Side-chain substitutions in a minibinder against a glyoxalase-domain protein

The target is a glyoxalase/fosfomycin resistance/dioxygenase domain-containing protein from Dacrymycetaceae.

Target sequence: MSTLVVYLPCNDVEATCKWYSDVLGFKSDPKMHYPGMFEHIYLDGPDARSSRTQFMLRSYPRAEKGETVPPGTKPPPQKLFFDITDKAKGKETVDERYQQIKARMESGLTVDLKDPPKDEVGAGYRSFELLDPNGHELAFFVWL

Starting binder sequence: MNTPEMREFMRKVLLDRAEGDEAMAEKALRAMDIADKELGPNYTVIFIFDENGKLVDAVLKPN

Predicted complex (target, then binder):
């Protein structure tokens, strides 16, 4: 199975990397690291090569090209989907993930966490959503 | 890429991930150049790795 890795634009690469680590448990790949400008992060397994969930984070805007944006301008938003279906646990897998994130919010982390998981009966999944610090939408779901 | 130094860093990394396949590394680097320079913020790159972790493709995706 091929692994797809998105090149994700971020206002602050270091802050984004920390947010993904603190909120979602991502780890940084020390082999693909350029401070302030680029990070490679992964969720699963002992290293990036064995992980199926990975991102490459890049800075936005790109100052080396003379580019500027008004202060506070977010990068073009991406929507990322995480299929976390676990046949052994059933749909409660997505509820567990939601509660983990909510607990981290209550410990002081800033998270734009949307409504609790609910079934989309006509479409056949159960899901919840949140925004990362750049305005990228992260949707966690399980098939029903 | 942001700087010449970062671009050279990425070239070396992509070549290593492509297991020495210079044409593949150059294709991936060119896709990043296009996304960063030619097409602006409206595109991103998707890097494709096979099940052994080898870089085998890089494609441009509209945001």
């Amino acid at each position: 199975m091929s692994t797809l890795v998105v090149y994700l634009p971020c206002n602050d690469v270091e802050a984004t990397c920390k947010w993904y680590s603190d909120v979602l448990g991502f780890k940084s790949d020390p082999k693909m690291h350029y401070p302030g400008m680029f990070e490679h992060i992964y969720l699963d397994g002992p290293d990036a090569r064995s992980s199926r969930t990975q991102f490459m984070l890049r800075s936005y805007p790109r100052a080396e090209k003379g580019e500027t944006v008004p202060p506070g301008t977010k990068p073009p938003p991406q929507k990322l989907f995480f299929d976390i279906t676990d046949k052994a646990k059933g749909k409660e897998t997505v509820d567990e993930r939601y509660q983990q994130i909510k607990a981290r919010m209550e410990s002081g982390l800033t998270v734009d966490l949307k409504d609790p998981p609910k079934d989309e009966v006509g479409a056949g999944y159960r899901s919840f959503e949140l925004l990362d610090p750049n305005g990228h939408e992260l949707a966690f779901f399980v098939w029903l | 890429m942001n700087t010449p130094e970062m671009r050279e860093f990425m070239r070396k990394v992509l070549l290593d991930r492509a297991e020495g396949d210079e044409a593949m590394a150059e294709k991936a680097l060119r896709a990043m150049d296009i996304a960063d320079k030619e097409l602006g913020p409206n595109y991103t790159v998707i890097f494709i790795f096979d099940e052994n972790g080898k870089l085998v493709d890089a494609v441009l995706k509209p945001n």

None of these binders has been made or assayed; all structures and binding effects are computed.

In the first round, binder Phe9 to Ala and Ile48 to Gly are together predicted to be deleterious. In the starting design, Phe9 in the first helix rests against target Met32, His33 and Tyr34, while Ile48 in the strand meets target Leu4. Both substitutions remove hydrophobic surface, a likely cost, but the variant cannot be placed reliably and their effects cannot be separated. The starting design remains the baseline.

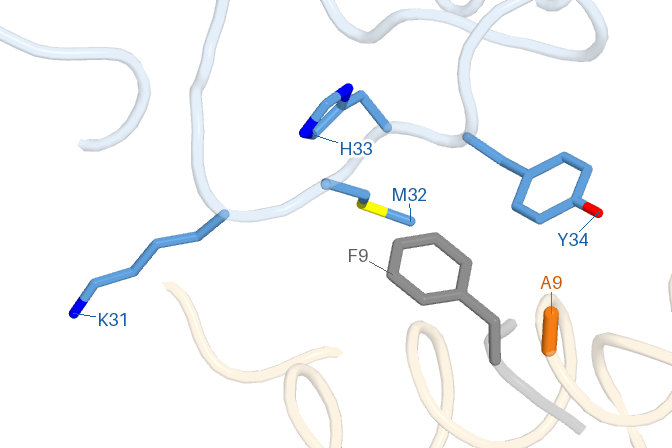
Binder Phe9 to Ala, with the old side chain gray, the new one orange, and target Lys31, Met32, His33 and Tyr34 blue. Throughout, dashed lines are the polar contacts of just the one model drawn; the discussion ignores those that don't recur across predictions.

Round two, Asn2 to Ser, is predicted to be neutral. In the binder's N-terminal loop, asparagine lies against target Met37 and Glu64, whereas the shorter serine only grazes target Arg62. The lost packing appears to be worth little, and the baseline keeps Asn2.

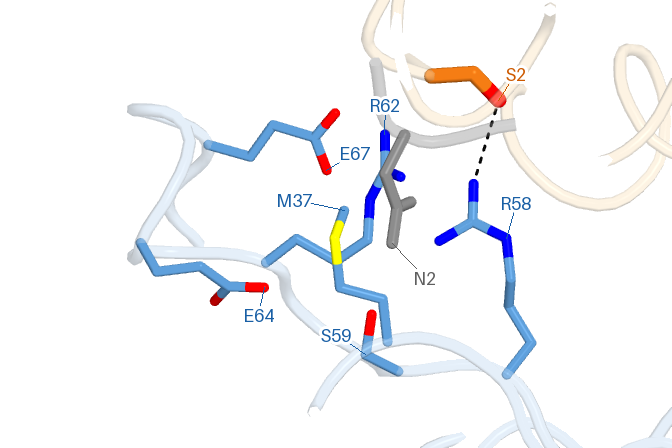
Binder Asn2 to Ser, with target residues including Met37, Arg62 and Glu64.

Round three combines Met1 to Leu with Lys37 to Gln, and predicted affinity is essentially unchanged. The binder's first residue trades glancing contact with target Tyr7 and Glu64 for a backbone hydrogen bond to target Arg62. Position 37, in the second helix, only skims target Arg62 and Lys65 with either side chain. Both sites seem peripheral, and neither substitution is kept.

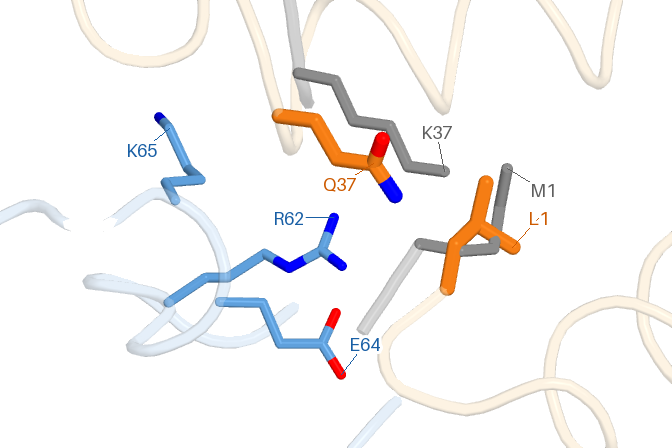
Binder Met1 to Leu and Lys37 to Gln, beside target Arg62, Glu64 and Lys65.

In round four, Phe9 to Ser is predicted to diminish binding. The variant's position on the target is uncertain, but a small polar side chain is unlikely to replace a phenyl ring against target Met32, His33 and Tyr34. This isolates binder position 9 as sensitive, and phenylalanine stays.

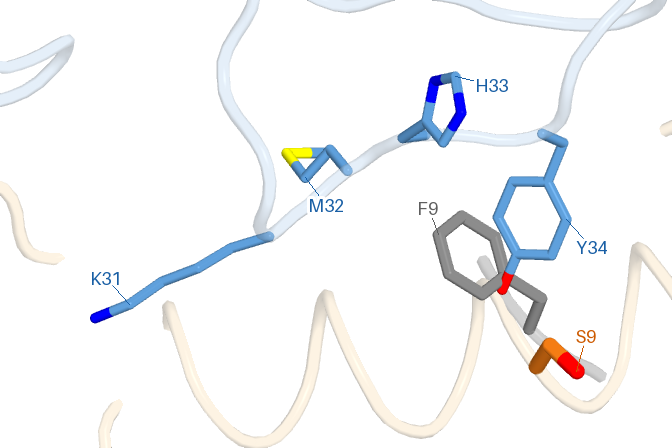
Binder Phe9 to Ser, with target Lys31, Met32, His33 and Tyr34.

Round five pairs Val45 to Leu with Asp50 to Ser and is computed to be favorable. Binder strand residue 45 retains its backbone hydrogen bonding and packing with target Tyr7, and the longer leucine may fit the ring better. Loop residue 50 remains at the fringe of the target's N-terminus. Elsewhere, binder Asn2 gains a hydrogen bond to target Arg58, binder Met6 settles against that arginine, and binder Ala35 reaches target Tyr7, although binder Thr44 loses its hydrogen bond to the tyrosine's backbone. This round cannot apportion the credit, and both substitutions enter the baseline.

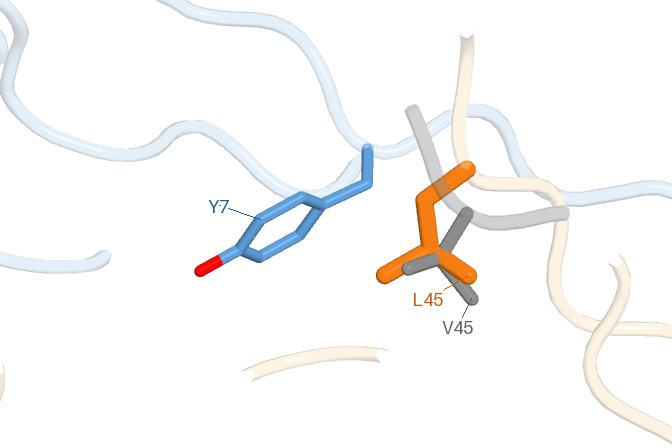
Binder Val45 to Leu, next to target Tyr7.

Round six introduces Phe9 to Leu, Asp36 to Asn and Phe47 to Met, and predicted affinity decreases sharply. In the baseline, Asp36 in the second helix forms a salt bridge with target Arg58 and a hydrogen bond with target Tyr7. Binder Phe47 pairs its strand backbone with target Val5 and lays its ring against target Tyr7 and Met56. The variant gives up that charge and that ring, along with the ring at position 9. No dependable structure emerges, and any of these losses could be responsible. The set is discarded.

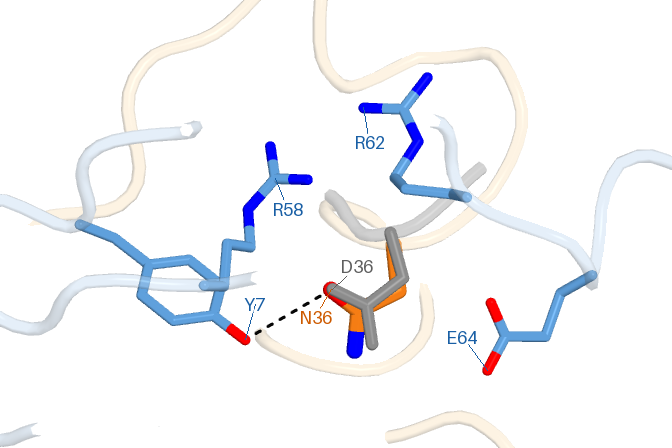
Binder Asp36 to Asn, with target Tyr7, Arg58, Arg62 and Glu64.

Phe9 to Leu alone, in round seven, is predicted to destabilize the complex severely and is also dropped. It could therefore account for the preceding result, though that does not clear the other two substitutions. The leucine's contacts are unresolved. Since neither serine nor leucine serves here, the target patch from Met32 to Tyr34 probably needs a broad, flat aromatic face, with hydrophobicity alone being insufficient.

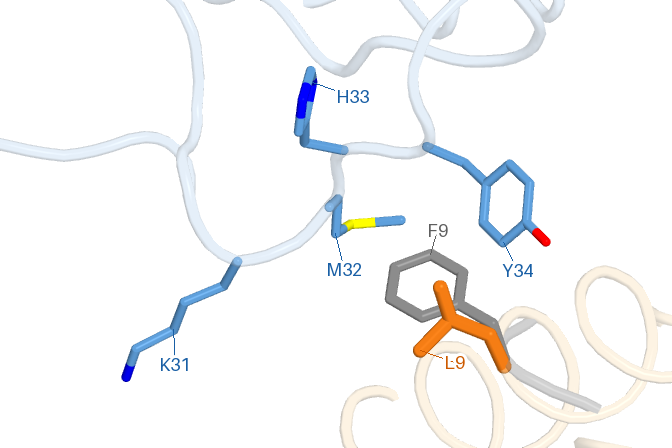
Binder Phe9 to Leu, overlaid on the earlier design's pose, with target Lys31, Met32, His33 and Tyr34.

Round eight, Glu38 to Phe with Glu51 to Arg, is computed to be unfavorable. Glu38 in the binder's second helix has no persistent target partner, while loop residue Glu51 lies against target Met1 and hydrogen bonds to its backbone. Losing that bond could matter, as could placing a hydrophobic ring at a probably exposed site, but the modelled complex is too uncertain to decide. The baseline stands.

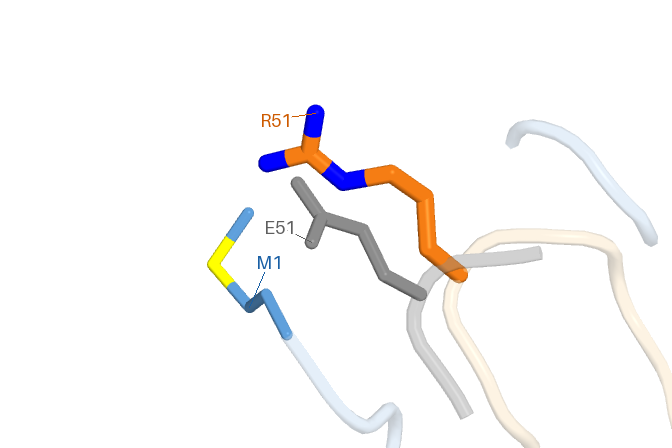
Binder Glu51 to Arg, beside target Met1.

In round nine, the reversion Leu45 to Val is predicted to be deleterious. Because binder Ser50 is still present, the result suggests that leucine contributes to the gain in round five. Its longer reach toward target Tyr7 is a plausible reason, although there is no trustworthy placement of the variant to confirm it. Leu45 is retained.

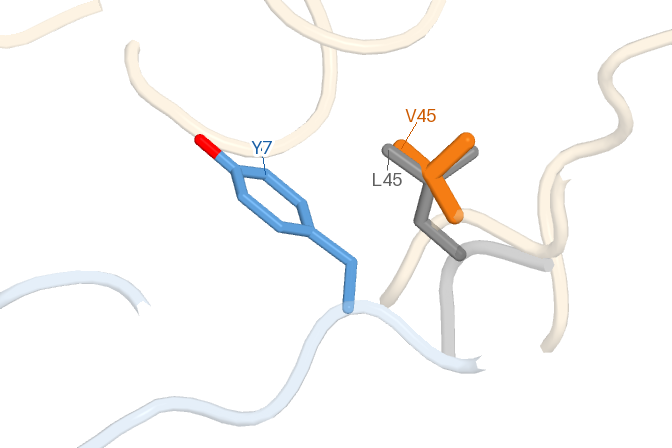
Binder Leu45 to Val, next to target Tyr7.

Round ten makes Met10 to Val, Ile46 to Tyr and Phe49 to Tyr, which are predicted to diminish binding greatly. In the baseline, Met10 in the first helix touches target Phe38. Along the binder's strand, Ile46 meets target Leu4, and Phe49 covers target Val5 and Met56 while its backbone pairs with target Thr3. Valine is shorter than methionine and less suited to a helix, and the tyrosines bring bulk and hydroxyl groups to nonpolar contacts. These remain possible causes only, since the new arrangement is undetermined. None is carried forward.

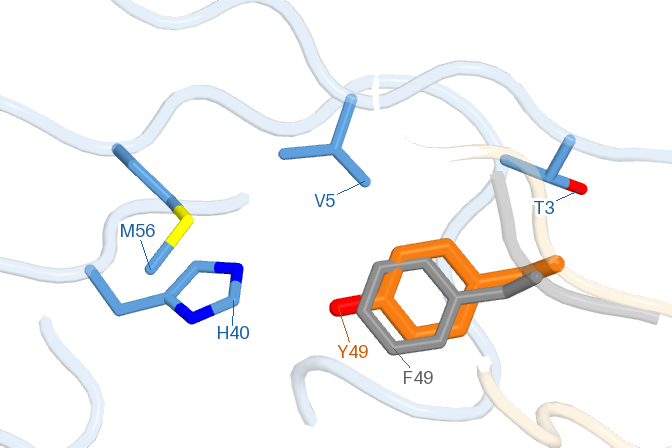
Binder Phe49 to Tyr, with target Thr3, Val5, His40 and Met56.

Met6 to Phe, in round eleven, is predicted to boost binding. This position in the binder's first helix keeps the same target neighbors: Tyr34, Met37, Phe38 and Arg58. A rigid ring may fill this aromatic-rich site better than a flexible methionine, and rings also pack well against arginine. Further along the helix, binder Phe9 now reaches target Phe38, and binder Arg17 meets target Met32. Phe6 joins the baseline.

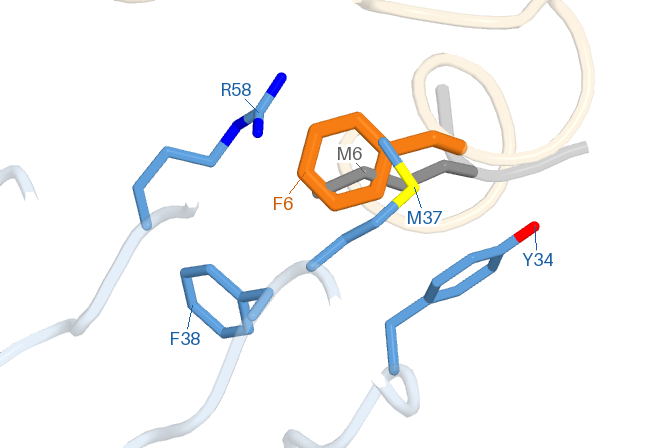
Binder Met6 to Phe, among target Tyr34, Met37, Phe38 and Arg58.

Round twelve brings Lys37 to Glu, Pro41 to Lys and Ile48 to Val, and predicted affinity increases. In the binder's strand, Val48 sits against target Leu4, which Ile48 only brushes in the baseline. Binder Glu37 has slight contact with target Arg62, and its negative charge may suit that basic neighborhood. Loop residue 41 loosens its contact with target Pro76. Binder Leu39 also gains packing on target Tyr60, while binder Ala35 leaves target Tyr7. No single substitution can be credited, and all three pass into the baseline.

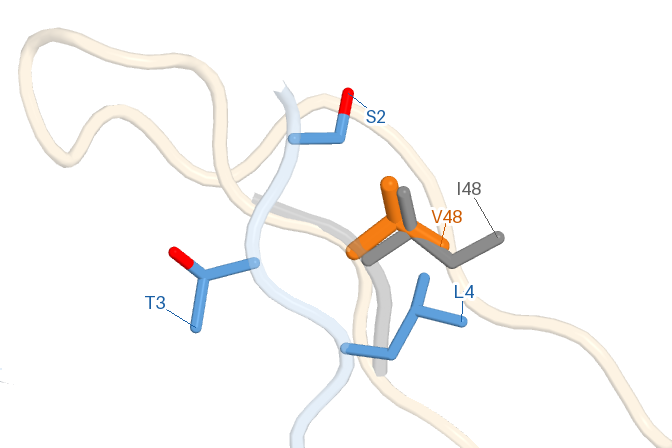
Binder Ile48 to Val, with target Ser2, Thr3 and Leu4.

In round thirteen, Asn2 to Ser, Thr3 to Asn and Ser50 to Asp are predicted to be neutral overall. All lie in binder loops. Residue 2 exchanges hydrogen bonds to target Arg58 and Arg62 for contact with target Lys65, residue 3 shifts from target Glu64 to Met37, and residue 50 still hardly reaches target Met1. Binder Glu37 gains a salt bridge with target Lys65 and binder Ala35 returns to target Tyr7, but binder Phe49 loses target Met56. The gains and losses may cancel, and the baseline is unchanged.

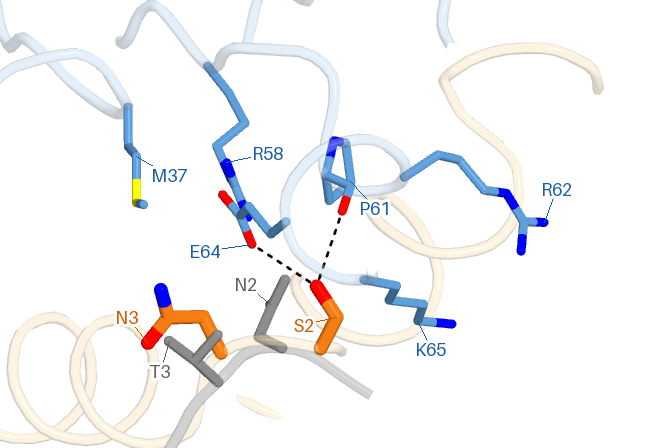
Binder Asn2 to Ser and Thr3 to Asn, with target residues including Met37, Arg58, Arg62, Glu64 and Lys65.

Round fourteen combines Asp36 to Trp, Asn52 to Asp and Gly53 to Glu, and is computed to be strongly unfavorable. Binder Trp36 lies against target Arg58, Ser59 and Arg62, but the salt bridge to Arg58 and the hydrogen bond to target Tyr7 are gone. In the loop after the binder's strand, Glu53 now touches target Arg49, while residue 52 loses its backbone hydrogen bond to that arginine and binder Glu19 loses its salt bridge to it. Binder Phe49 also parts from target Met56. Disruption at either polar site could explain the result, and the substitutions are set aside.

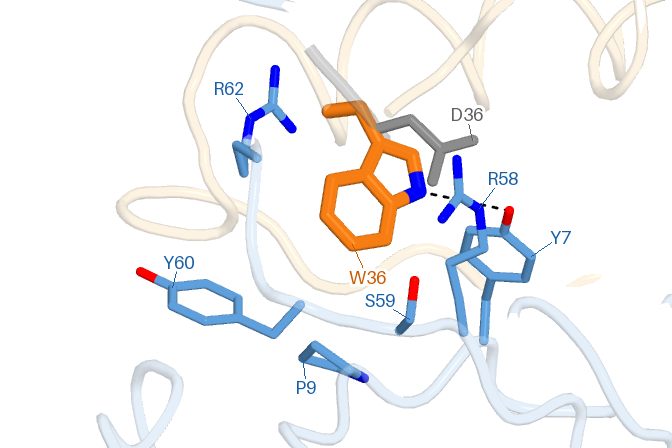
Binder Asp36 to Trp, with target residues including Tyr7, Arg58, Ser59 and Arg62.

Asp16 to Glu, in round fifteen, leaves predicted affinity about where it is. Neither side chain at this site in the binder's first helix makes lasting contact with the target, and the charge is conserved, so the interface probably senses little difference. Asp16 stays.

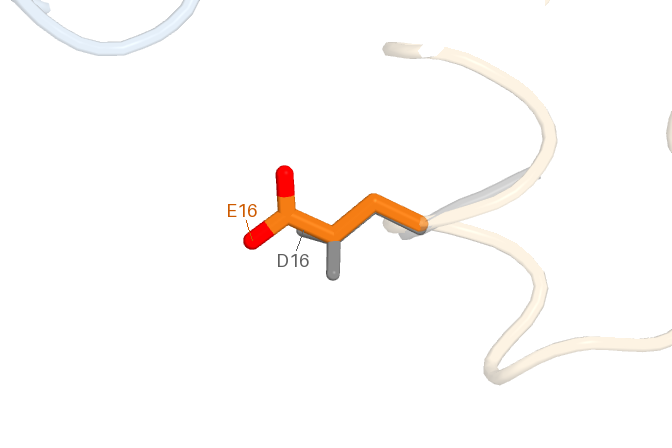
Binder Asp16 to Glu, with no target residue near enough to be drawn.

In round sixteen, Asp36 to Trp by itself is predicted to be highly deleterious. The indole finds packing against target Arg58 and Glu64, but again forfeits the salt bridge to Arg58 and the hydrogen bond to target Tyr7. Added surface evidently does not compensate for a compact carboxylate that complements both partners. This substitution is enough to produce a large loss like that of round fourteen, and the baseline keeps Asp36.

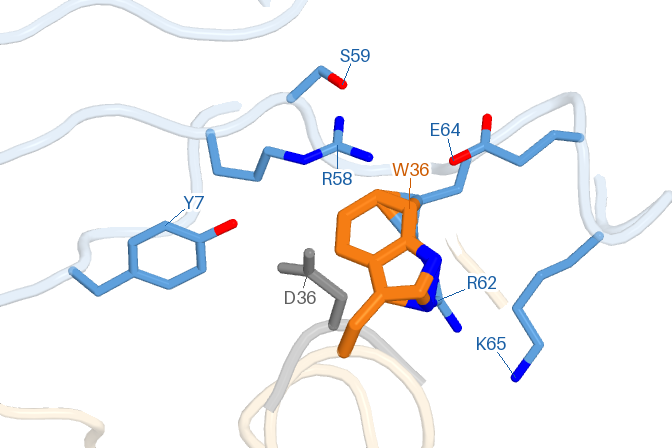
Binder Asp36 to Trp, with target residues including Tyr7, Arg58, Arg62 and Glu64.

Round seventeen, Glu51 to Arg alone, is predicted to be neutral and is not adopted. The arginine still lies against target Met1 but lacks the hydrogen bond to its backbone, which thus appears dispensable. This points to binder Glu38 to Phe as the likelier cause of the loss in round eight, although the baseline differs and that substitution is never examined alone.

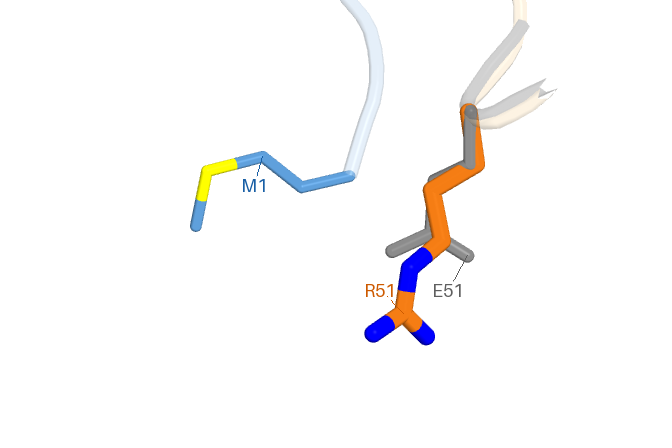
Binder Glu51 to Arg, next to target Met1.

The best design is the baseline established in round twelve, which is predicted to bind far better than the starting design. It carries Met6 to Phe, Lys37 to Glu, Pro41 to Lys, Val45 to Leu, Ile48 to Val and Asp50 to Ser, and its interface is modelled with confidence.

Final binder sequence: MNTPEFREFMRKVLLDRAEGDEAMAEKALRAMDIADEELGKNYTLIFVFSENGKLVDAVLKPN

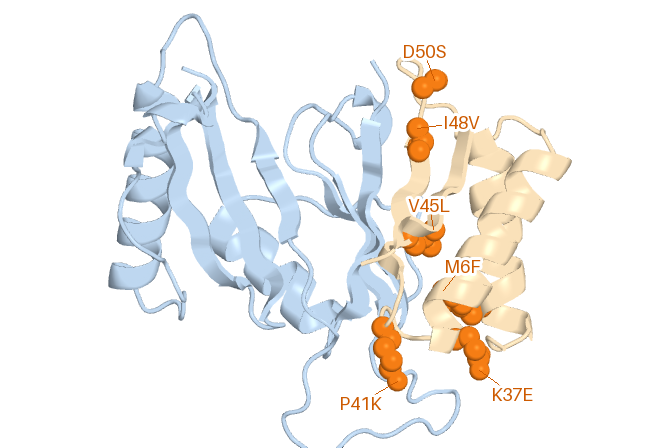
The whole final complex, with the target pale blue, the binder pale orange, and side chains that differ from the start as orange spheres.

Against this target, the predictions favor a binder strand whose residues 45, 47 and 49 pair through the backbone with target Tyr7, Val5 and Thr3. Its side chains are nonpolar, with leucine preferred to valine at 45. The best design has phenylalanines at 47 and 49 against target Met56, and Ile46 and Val48 against target Leu4, though these positions are varied only in combinations. In the binder's first helix, the predictions favor phenylalanine at both 6 and 9, facing the target patch formed by Met32, His33, Tyr34, Met37 and Phe38. In the second helix they favor aspartate at 36, which engages target Tyr7 and Arg58.

The clearest things to avoid, by these predictions, are a smaller, nonaromatic residue at binder position 9 and a bulky, uncharged one at 36. Combinations that put glycine, methionine or tyrosine into the strand also fare poorly, with the individual causes unresolved. The substitutions tried at the binder's N-terminus, and singly at positions 16 and 51, make little predicted difference.